Mutating a minibinder against Vibrio MshA

The target was the MSHA biogenesis protein MshA from Vibrio.

Target sequence: SLQGLKGAMQGAAGIVYGKAAIDGKDSISDRSATINLGSNNVVKLMNGYPQGNEDGIAKAVSGLEDDWSAVSGSGGTNATSISYSFKGYTSATTEKCSVSYTMVASASEPTIIVNKCN

Starting binder sequence: DDDDDDELLEEIQKLVQKIVKLVVPAAKFASDSHKEEFRTQYDIMEKYNKKFLDIIDDDDVDDDDIDKVLKKLMSPLIKLEKIAKKVMKEQ

Modelled complex:
Amino acid sequence: SLQGLKGAMQGAAGIVYGKAAIDGKDSISDRSATINLGSNNVVKLMNGYPQGNEDGIAKAVSGLEDDWSAVSGSGGTNATSISYSFKGYTSATTEKCSVSYTMVASASEPTIIVNKCN
Amino acid sequence: DDDDDDELLEEIQKLVQKIVKLVVPAAKFASDSHKEEFRTQYDIMEKYNKKFLDIIDDDDVDDDDIDKVLKKLMSPLIKLEKIAKKVMKEQ
Repeated sequence: SLQGLKGAMQGAAGIVYGKAAIDGKDSISDRSATINLGSNNVVKLMNGYPQGNEDGIAKAVSGLEDDWSAVSGSGGTNATSISYSFKGYTSATTEKCSVSYTMVASASEPTIIVNKCN
Repeated sequence: DDDDDDELLEEIQKLVQKIVKLVVPAAKFASDSHKEEFRTQYDIMEKYNKKFLDIIDDDDVDDDDIDKVLKKLMSPLIKLEKIAKKVMKEQ
């Protein structure tokens, strides 16, 4: 469910943040910080949380891009926001039938929003 | 049966997040040796939490396999909690 995906993102972001805090990377906002979640799974950070793009949250949630579809027009290199919907569901938008993960440099934590399908 | 797996998933993730919330502030005050122990146990926790998430939805995995992974996940969680509480008590 979309609420389940939100929960998965919250969980993964929390785990990343804890690791960043242990490594002293929880306050770096210039996009230079990364952590390795093992097996060369490198996650780009913003203030210790995954960035809102394919190099951040998508790397932090196990199987995210296998089980869900990125919404067209979201994400991209250095993007602050990316949205996902059900696998193969092409009618989703960043404002409808999707879960949006946003992490901006001015924020101390990410915003994760479920956008209803109807 | 699917409801039981969803409940287990939720409970385990709540526990993991509870421990992470204890570790974050403690990491700022931890001695170098406690920080290194945090890194070690956090990496083990991360490994087995990922494995748990991978297998909880796999129809071919039986309860014994899930239990084995949970036992391996519980060890670092217990250690992280003990260290975090000790560090914060010393503040």

All complexes described here were modeled, and all binding outcomes are predictions rather than measurements.

The first step applied Y42E+D43E to the binder's second helix. Tyr42 had rested against target Ile15, Gly18, Lys19 and Ile22 and hydrogen-bonded to the backbone of Ile15 and Lys19, while Asp43 had formed a salt bridge with target Lys19. The variant was predicted to bind less tightly than the starting design, which remained the baseline. The pose shifted, Glu42 reached only target Gly18 and Lys19, and Glu43 found no steady partner. Losing the ring or the salt bridge could each explain the result.

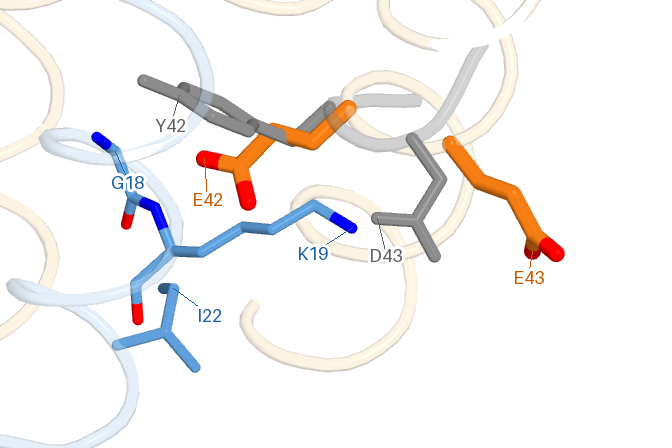
Y42E+D43E near target Gly18, Lys19 and Ile22, with the old binder laid onto the new pose, old side chains in gray, new ones in orange and target residues in blue. Only one of the repeated predictions is pictured each time, with dashes for its possible hydrogen bonds; a bond that most other predictions lack is treated as absent in the text.

The second step paired A27S+Y42P, replacing a first-helix alanine that touched target Ile22 and the same broadly contacting tyrosine. The pair appeared highly detrimental to predicted binding and was dropped. No reliable complex emerged. Proline removes the ring and tends to break helices, and serine brings a polar group to a nonpolar contact, so either may have contributed.

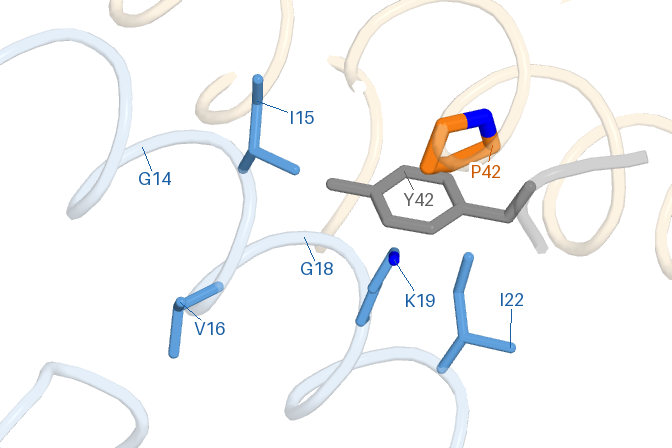
Y42P beside target Ile15, Gly18, Lys19 and Ile22.

Next, E46W changed a second-helix glutamate that lay against target Ile15 and Leu37 and paired with the charge of Lys19. The variant performed on par with the baseline in the model and was not kept. Trp46 retained the nonpolar contacts but not the salt bridge, and binder Tyr42 lost its hydrogen bond to target Lys19. The added nonpolar surface may have offset these losses.

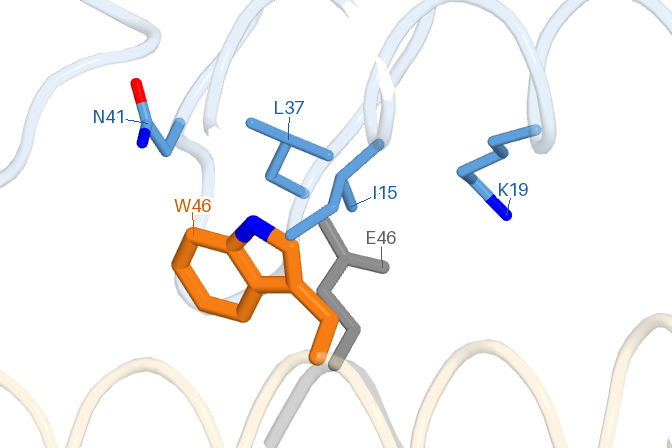
E46W near target Ile15, Lys19 and Leu37.

The fourth step, Q13K+D57R, altered residues in the first and second helices, neither in steady contact with the target. By prediction, it made the binder tighter, and the variant became the baseline. Neither new residue engaged the target, so the contacts did not explain the gain. Both mutations made an acidic binder less negative, which may have helped, but neither could be credited alone.

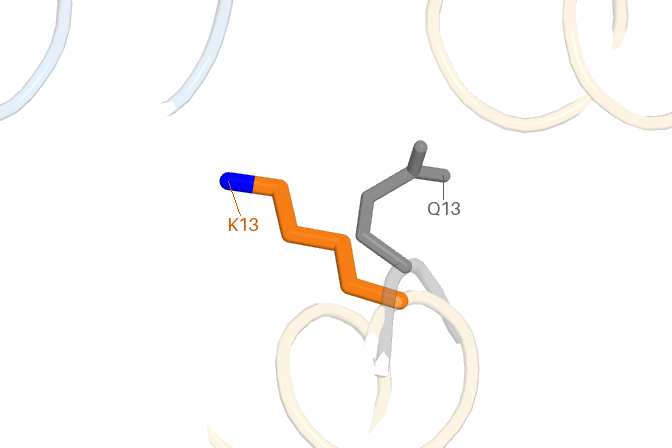
Q13K, with no target residue close enough to be drawn.

V20M lengthened a first-helix side chain that only grazed target Gly14 and Gly18. According to the structural model, it greatly decreased binding, and Val20 stayed. The complex could not be modeled with confidence. Glycines let a neighboring helix approach closely, and methionine probably needed more room than this close approach allowed.

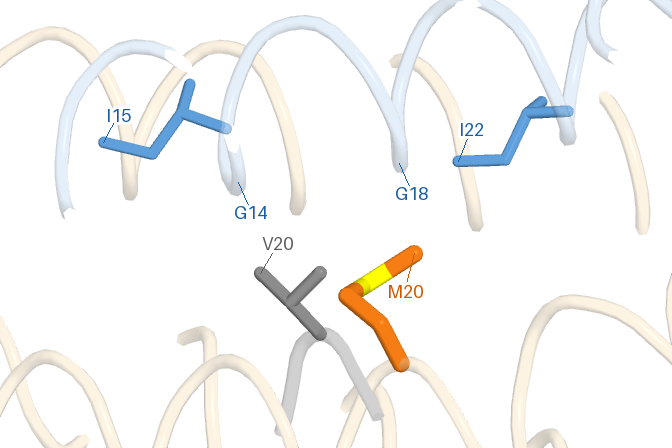
V20M facing target Gly14, Ile15, Gly18 and Ile22.

The sixth step was V24H, at a first-helix valine nestled against target Tyr17 and Ala21. The modeled complex was less tight than that of the baseline, and the mutation was discarded. His24 kept both contacts and added hydrogen bonds to target Tyr17 and Asp26, while nearby contacts rearranged and binder Met45 left target Ile15. The new bonds may not have repaid the cost of taking a polar ring out of water.

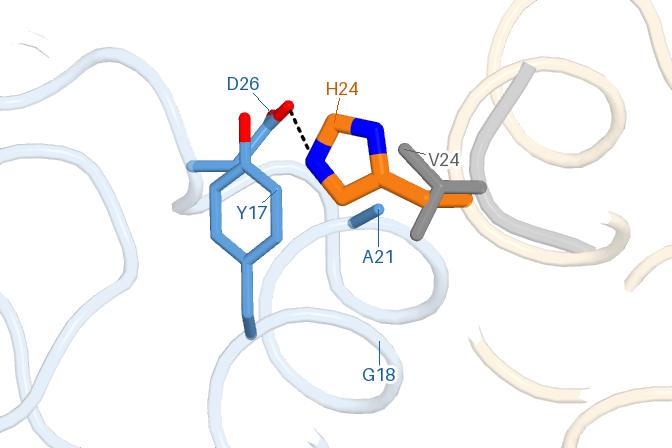
V24H among target Tyr17, Ala21 and Asp26.

D2N removed a charge near the binder's amino terminus, where Asp2 had no steady target contact. It appeared inconsequential for predicted binding and was not retained. Asn2 was just as uninvolved in the interface.

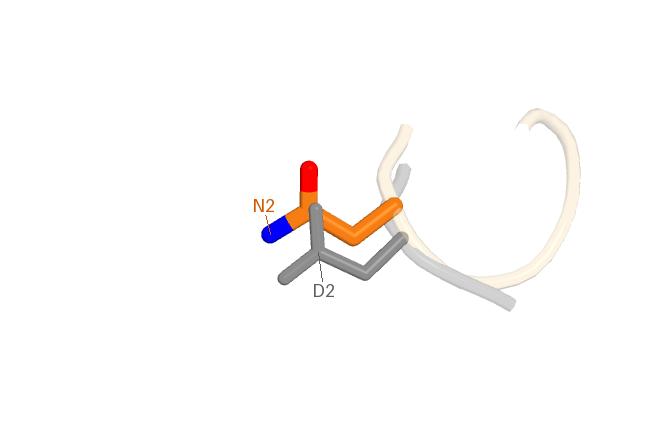
D2N, with no target residue within drawing range.

In the eighth step, R39M replaced a second-helix arginine that leaned on target Ile22 and formed a salt bridge with Asp23. The variant was predicted to perform worse than the baseline, so Arg39 stayed. Met39 touched target Lys19 and Ile22 but offered no charge to Asp23. A positive residue probably suited the neighborhood of this acidic group better.

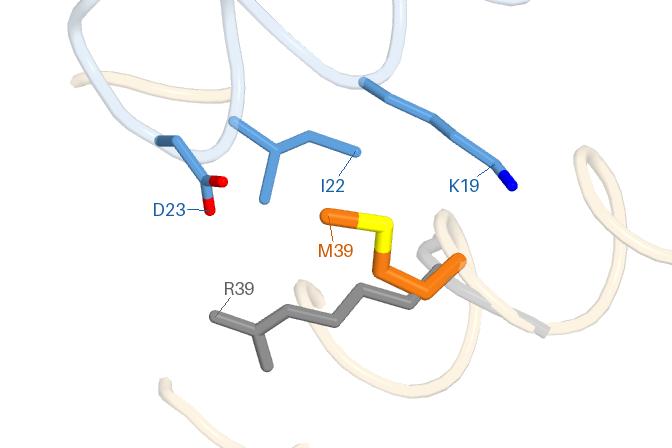
R39M near target Lys19, Ile22 and Asp23, with the old binder laid onto the new pose.

A27Y then put a large ring in place of the binder methyl group that met target Ile22. It likely made the binder much looser, by the model's estimate, and was rejected. Tyr27 still touched target Ile22, but binder Phe38 lost its contact there and binder Arg39 lost its salt bridge to target Asp23. The ring seemed to crowd out its neighbors.

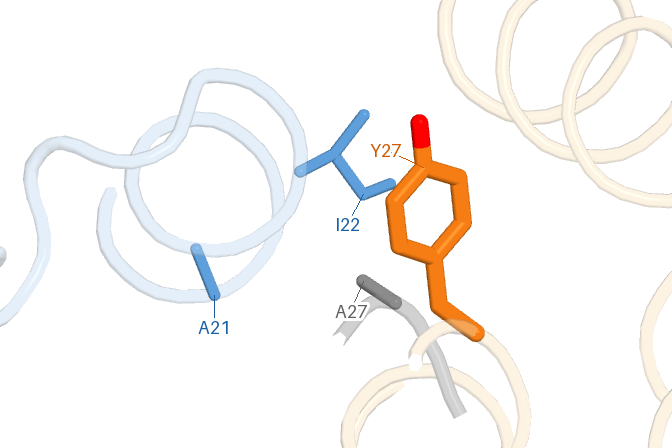
A27Y beside target Ala21 and Ile22.

The tenth step, S75K, was in the third helix, at a serine with no lasting target contact. According to the model, it left binding essentially unaffected, and the baseline stood. Lys75 also made no steady contact, showing that added positive charge did not help everywhere.

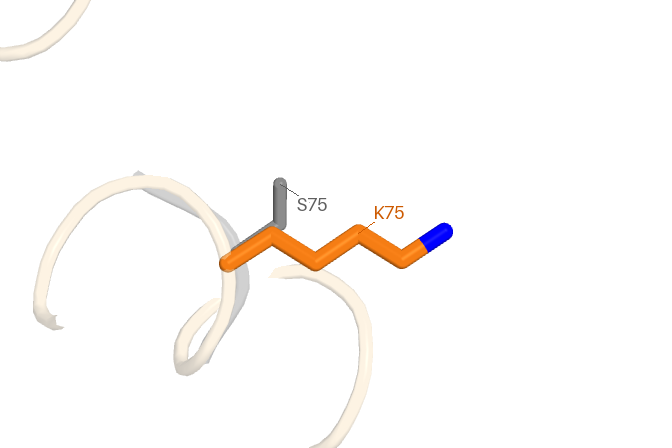
S75K, with no target residue near enough to show.

V24L+A27Y enlarged two first-helix residues, the valine against target Tyr17 and Ala21 and the alanine against target Ile22. The variant was predicted to bind far less tightly than the baseline and was set aside. Its placement on the target was uncertain. A27Y had been very unfavorable alone and could account for this, leaving the effect of Leu24 unknown.

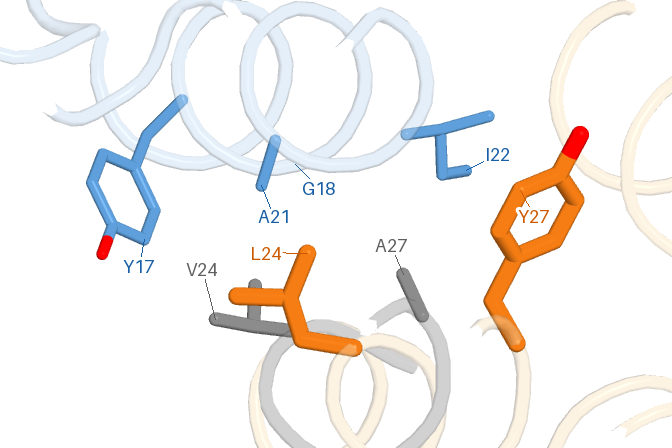
V24L+A27Y near target Tyr17, Ala21 and Ile22.

The twelfth step, E46D, shortened the binder glutamate, which in this baseline touched target Ile15 and formed a salt bridge with Lys19. The mutation appeared neutral for computed binding and was not adopted. Asp46 kept the Ile15 contact without the salt bridge, while binder Lys28 gained one with target Asp26. As with tryptophan, the charge pair at position 46 seemed dispensable.

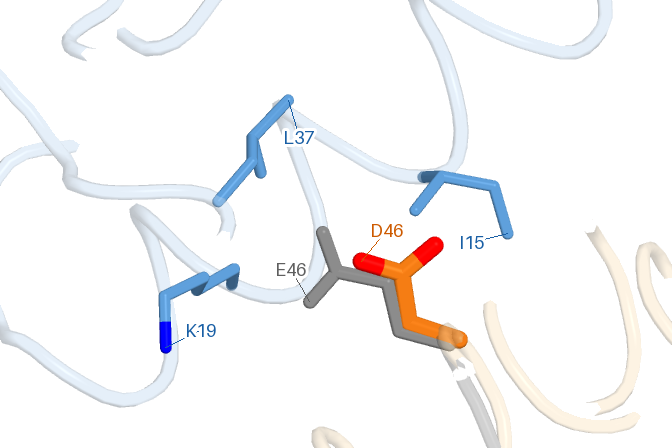
E46D near target Ile15, Lys19 and Leu37.

F38L exchanged a second-helix ring resting on target Ile22 for a smaller aliphatic side chain. The variant performed better than the baseline in the prediction and took its place. Leu38 hardly reached target Ile22, but binder Arg39 gained a hydrogen bond to that residue's backbone. Less bulk may have let the neighboring arginine settle more favorably.

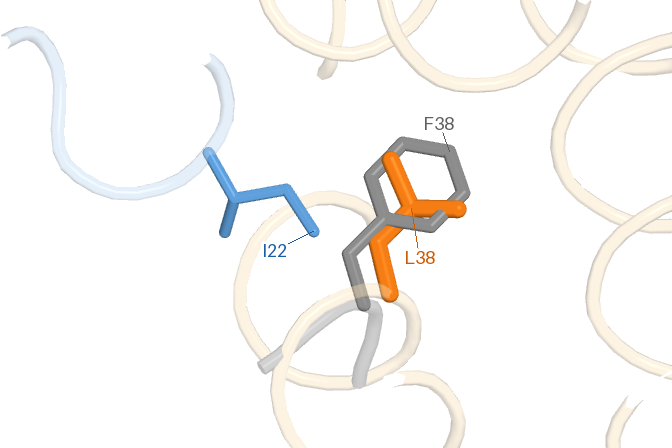
F38L beside target Ile22.

The fourteenth step combined A27V+R39M. Binder Ala27 had touched target Ile22, and binder Arg39 had contacted Ile22, bonded to its backbone and paired with target Asp23. The combination was predicted to make a much looser binder and was discarded. Both new residues touched Ile22, but the hydrogen bond and salt bridge were gone. R39M alone had cost less on an earlier baseline, so crowding by Val27 may have added to the loss, although valine was not tested separately.

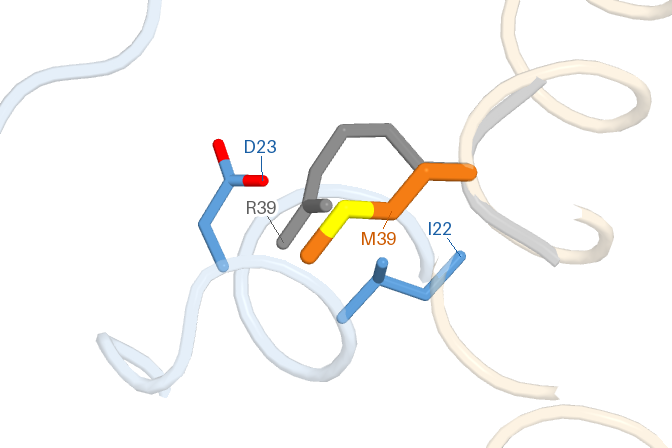
R39M near target Ile22 and Asp23.

E46I returned to the binder glutamate that touched target Ile15 and paired with Lys19. According to the structural model, it increased binding, and it joined the baseline. Ile46 lay against target Ile15, Lys19 and Leu37. Binder Val16 and Val20 also came into contact with target Ile15, although binder Tyr42 lost its hydrogen bond to target Lys19. Since tryptophan had brought no gain, the compact, branched shape probably mattered along with the nonpolar character.

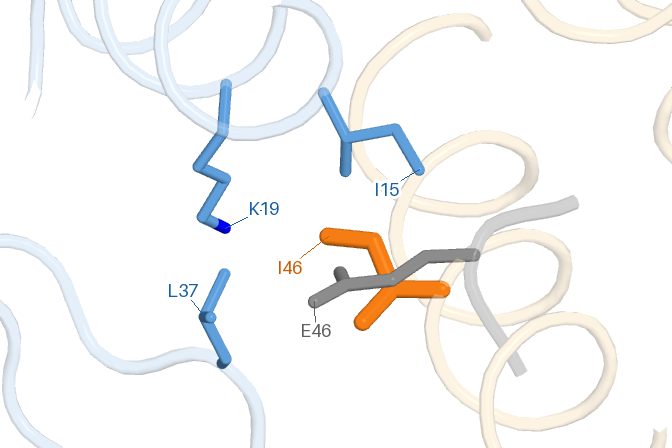
E46I among target Ile15, Lys19 and Leu37.

The sixteenth step, Y42S, removed the binder ring that spanned target Ile15, Gly18, Lys19 and Ile22, along with its hydrogen bond to the Ile15 backbone. The resulting complex was predicted to be far weaker than that of the baseline, and Tyr42 stayed. Ser42 merely brushed target Lys19 and Ile22, while binder Val20 and Ala27 lost contact with target Ile15 and Ala21, respectively. This single mutation suggested that the ring anchored the interface by filling the space over target Gly18, which a small hydroxyl-bearing side chain could not do.

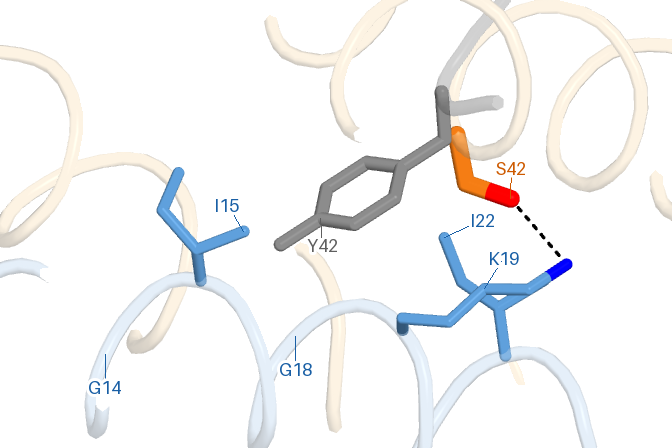
Y42S facing target Ile15, Gly18, Lys19 and Ile22.

I46F+K50R changed two second-helix residues, the isoleucine against target Ile15, Lys19 and Leu37 and a lysine that just reached target Ser62. The pair appeared detrimental to modeled binding and was not kept. Arg50 touched target Ser62 and hydrogen-bonded to the Ala60 backbone, but Phe46 no longer met target Lys19, and binder Val20 left target Ile15. An aromatic ring may again have fitted less well than isoleucine, though the two effects could not be separated.

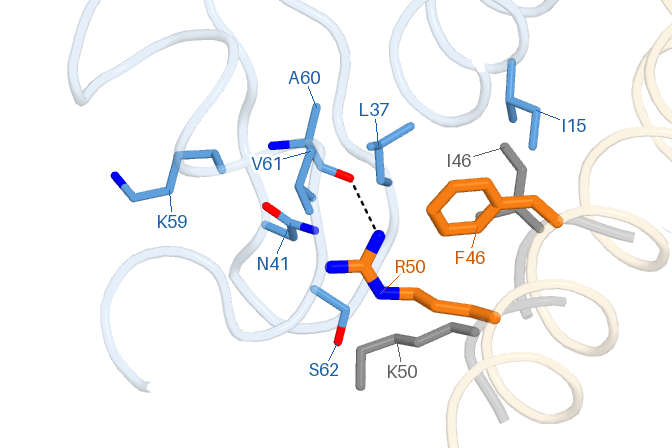
I46F+K50R near target Ile15, Leu37, Ala60 and Ser62.

The eighteenth step was R39K. Binder Arg39 had contacted target Ile22 and its backbone and paired with Asp23, while sitting close to the like charge of target Lys19. The variant was predicted to perform on par with the baseline, which was left unchanged. Lys39 kept only its nonpolar contact with Ile22, and binder Ala27 lost touch with target Ala21. Because lysine was tolerated and methionine was not, positive charge may have mattered more than a fixed salt bridge. Relief of the close approach to Lys19 may also have compensated.

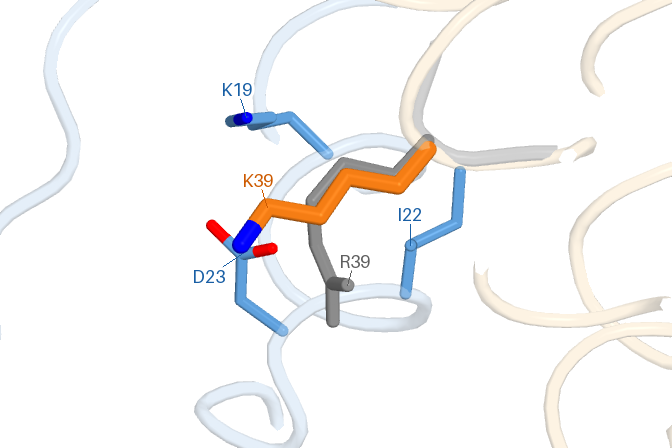
R39K near target Lys19, Ile22 and Asp23.

D54F replaced a second-helix aspartate that only skimmed target Ser62. It likely made the binder neither tighter nor looser in the model and was not carried forward. Phe54 found no steady partner, so its ring probably lay beyond the useful surface. Elsewhere, binder Gln17 gained a hydrogen bond to the backbone of target Gly11, and binder Lys28 lost its salt bridge to target Asp26.

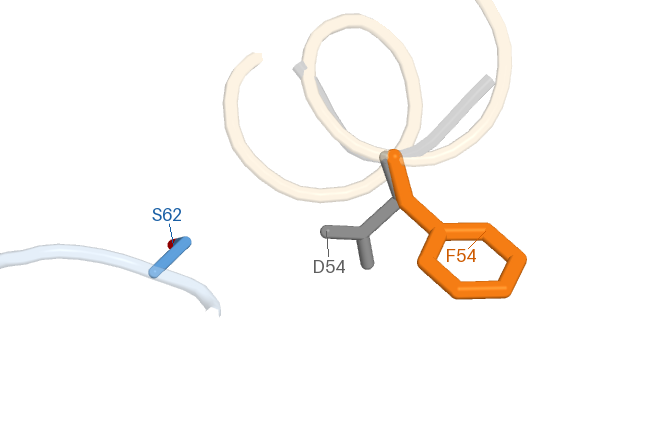
D54F near target Ser62.

The best design overall carried Q13K+F38L+E46I+D57R. It was predicted to bind far better than the starting design, and its interface was modeled with confidence.

Final binder sequence: DDDDDDELLEEIKKLVQKIVKLVVPAAKFASDSHKEELRTQYDIMIKYNKKFLDIIRDDDVDDDDIDKVLKKLMSPLIKLEKIAKKVMKEQ

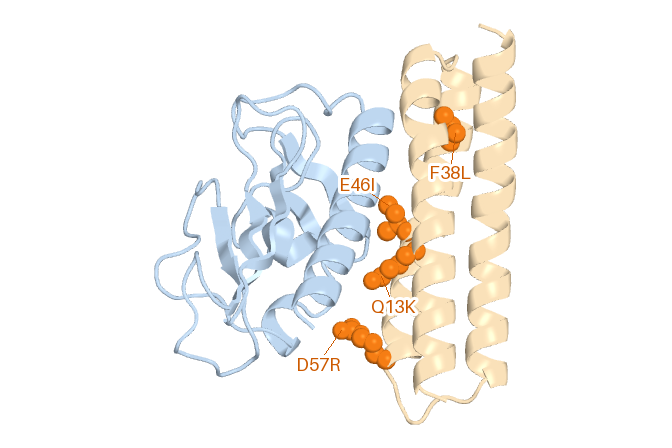
The whole final complex, with the target in pale blue, the binder in pale orange and the side chains that differ from the start as orange spheres.

Taken together, the predictions favored a close, mostly nonpolar fit of the binder's first two helices against the target helix bearing Ile15, Gly18, Ala21 and Ile22. Binder position 42 favored tyrosine to span this surface. In the first helix, the favored side chains were small and nonpolar: Val20 near target Gly14, Ile15 and Gly18, Val24 against target Tyr17 and Ala21, and Ala27 against target Ala21 and Ile22. Binder Val16 and Val23 added contacts with target Ile15 and Ile22 but were not varied. In the second helix, isoleucine was preferred at position 46, beside target Ile15 and Leu37, and leucine over phenylalanine at position 38.

Around this core, the predictions favored arginine or lysine at binder position 39, near target Asp23. Binder Asp43 and Lys28 paired with target Lys19 and Asp26, although neither was tested alone, and the Lys13 and Arg57 pair helped without steady target contact. The models argued against removing the ring at position 42, adding bulk at 20 or 27, placing histidine at 24 and losing the positive charge at 39.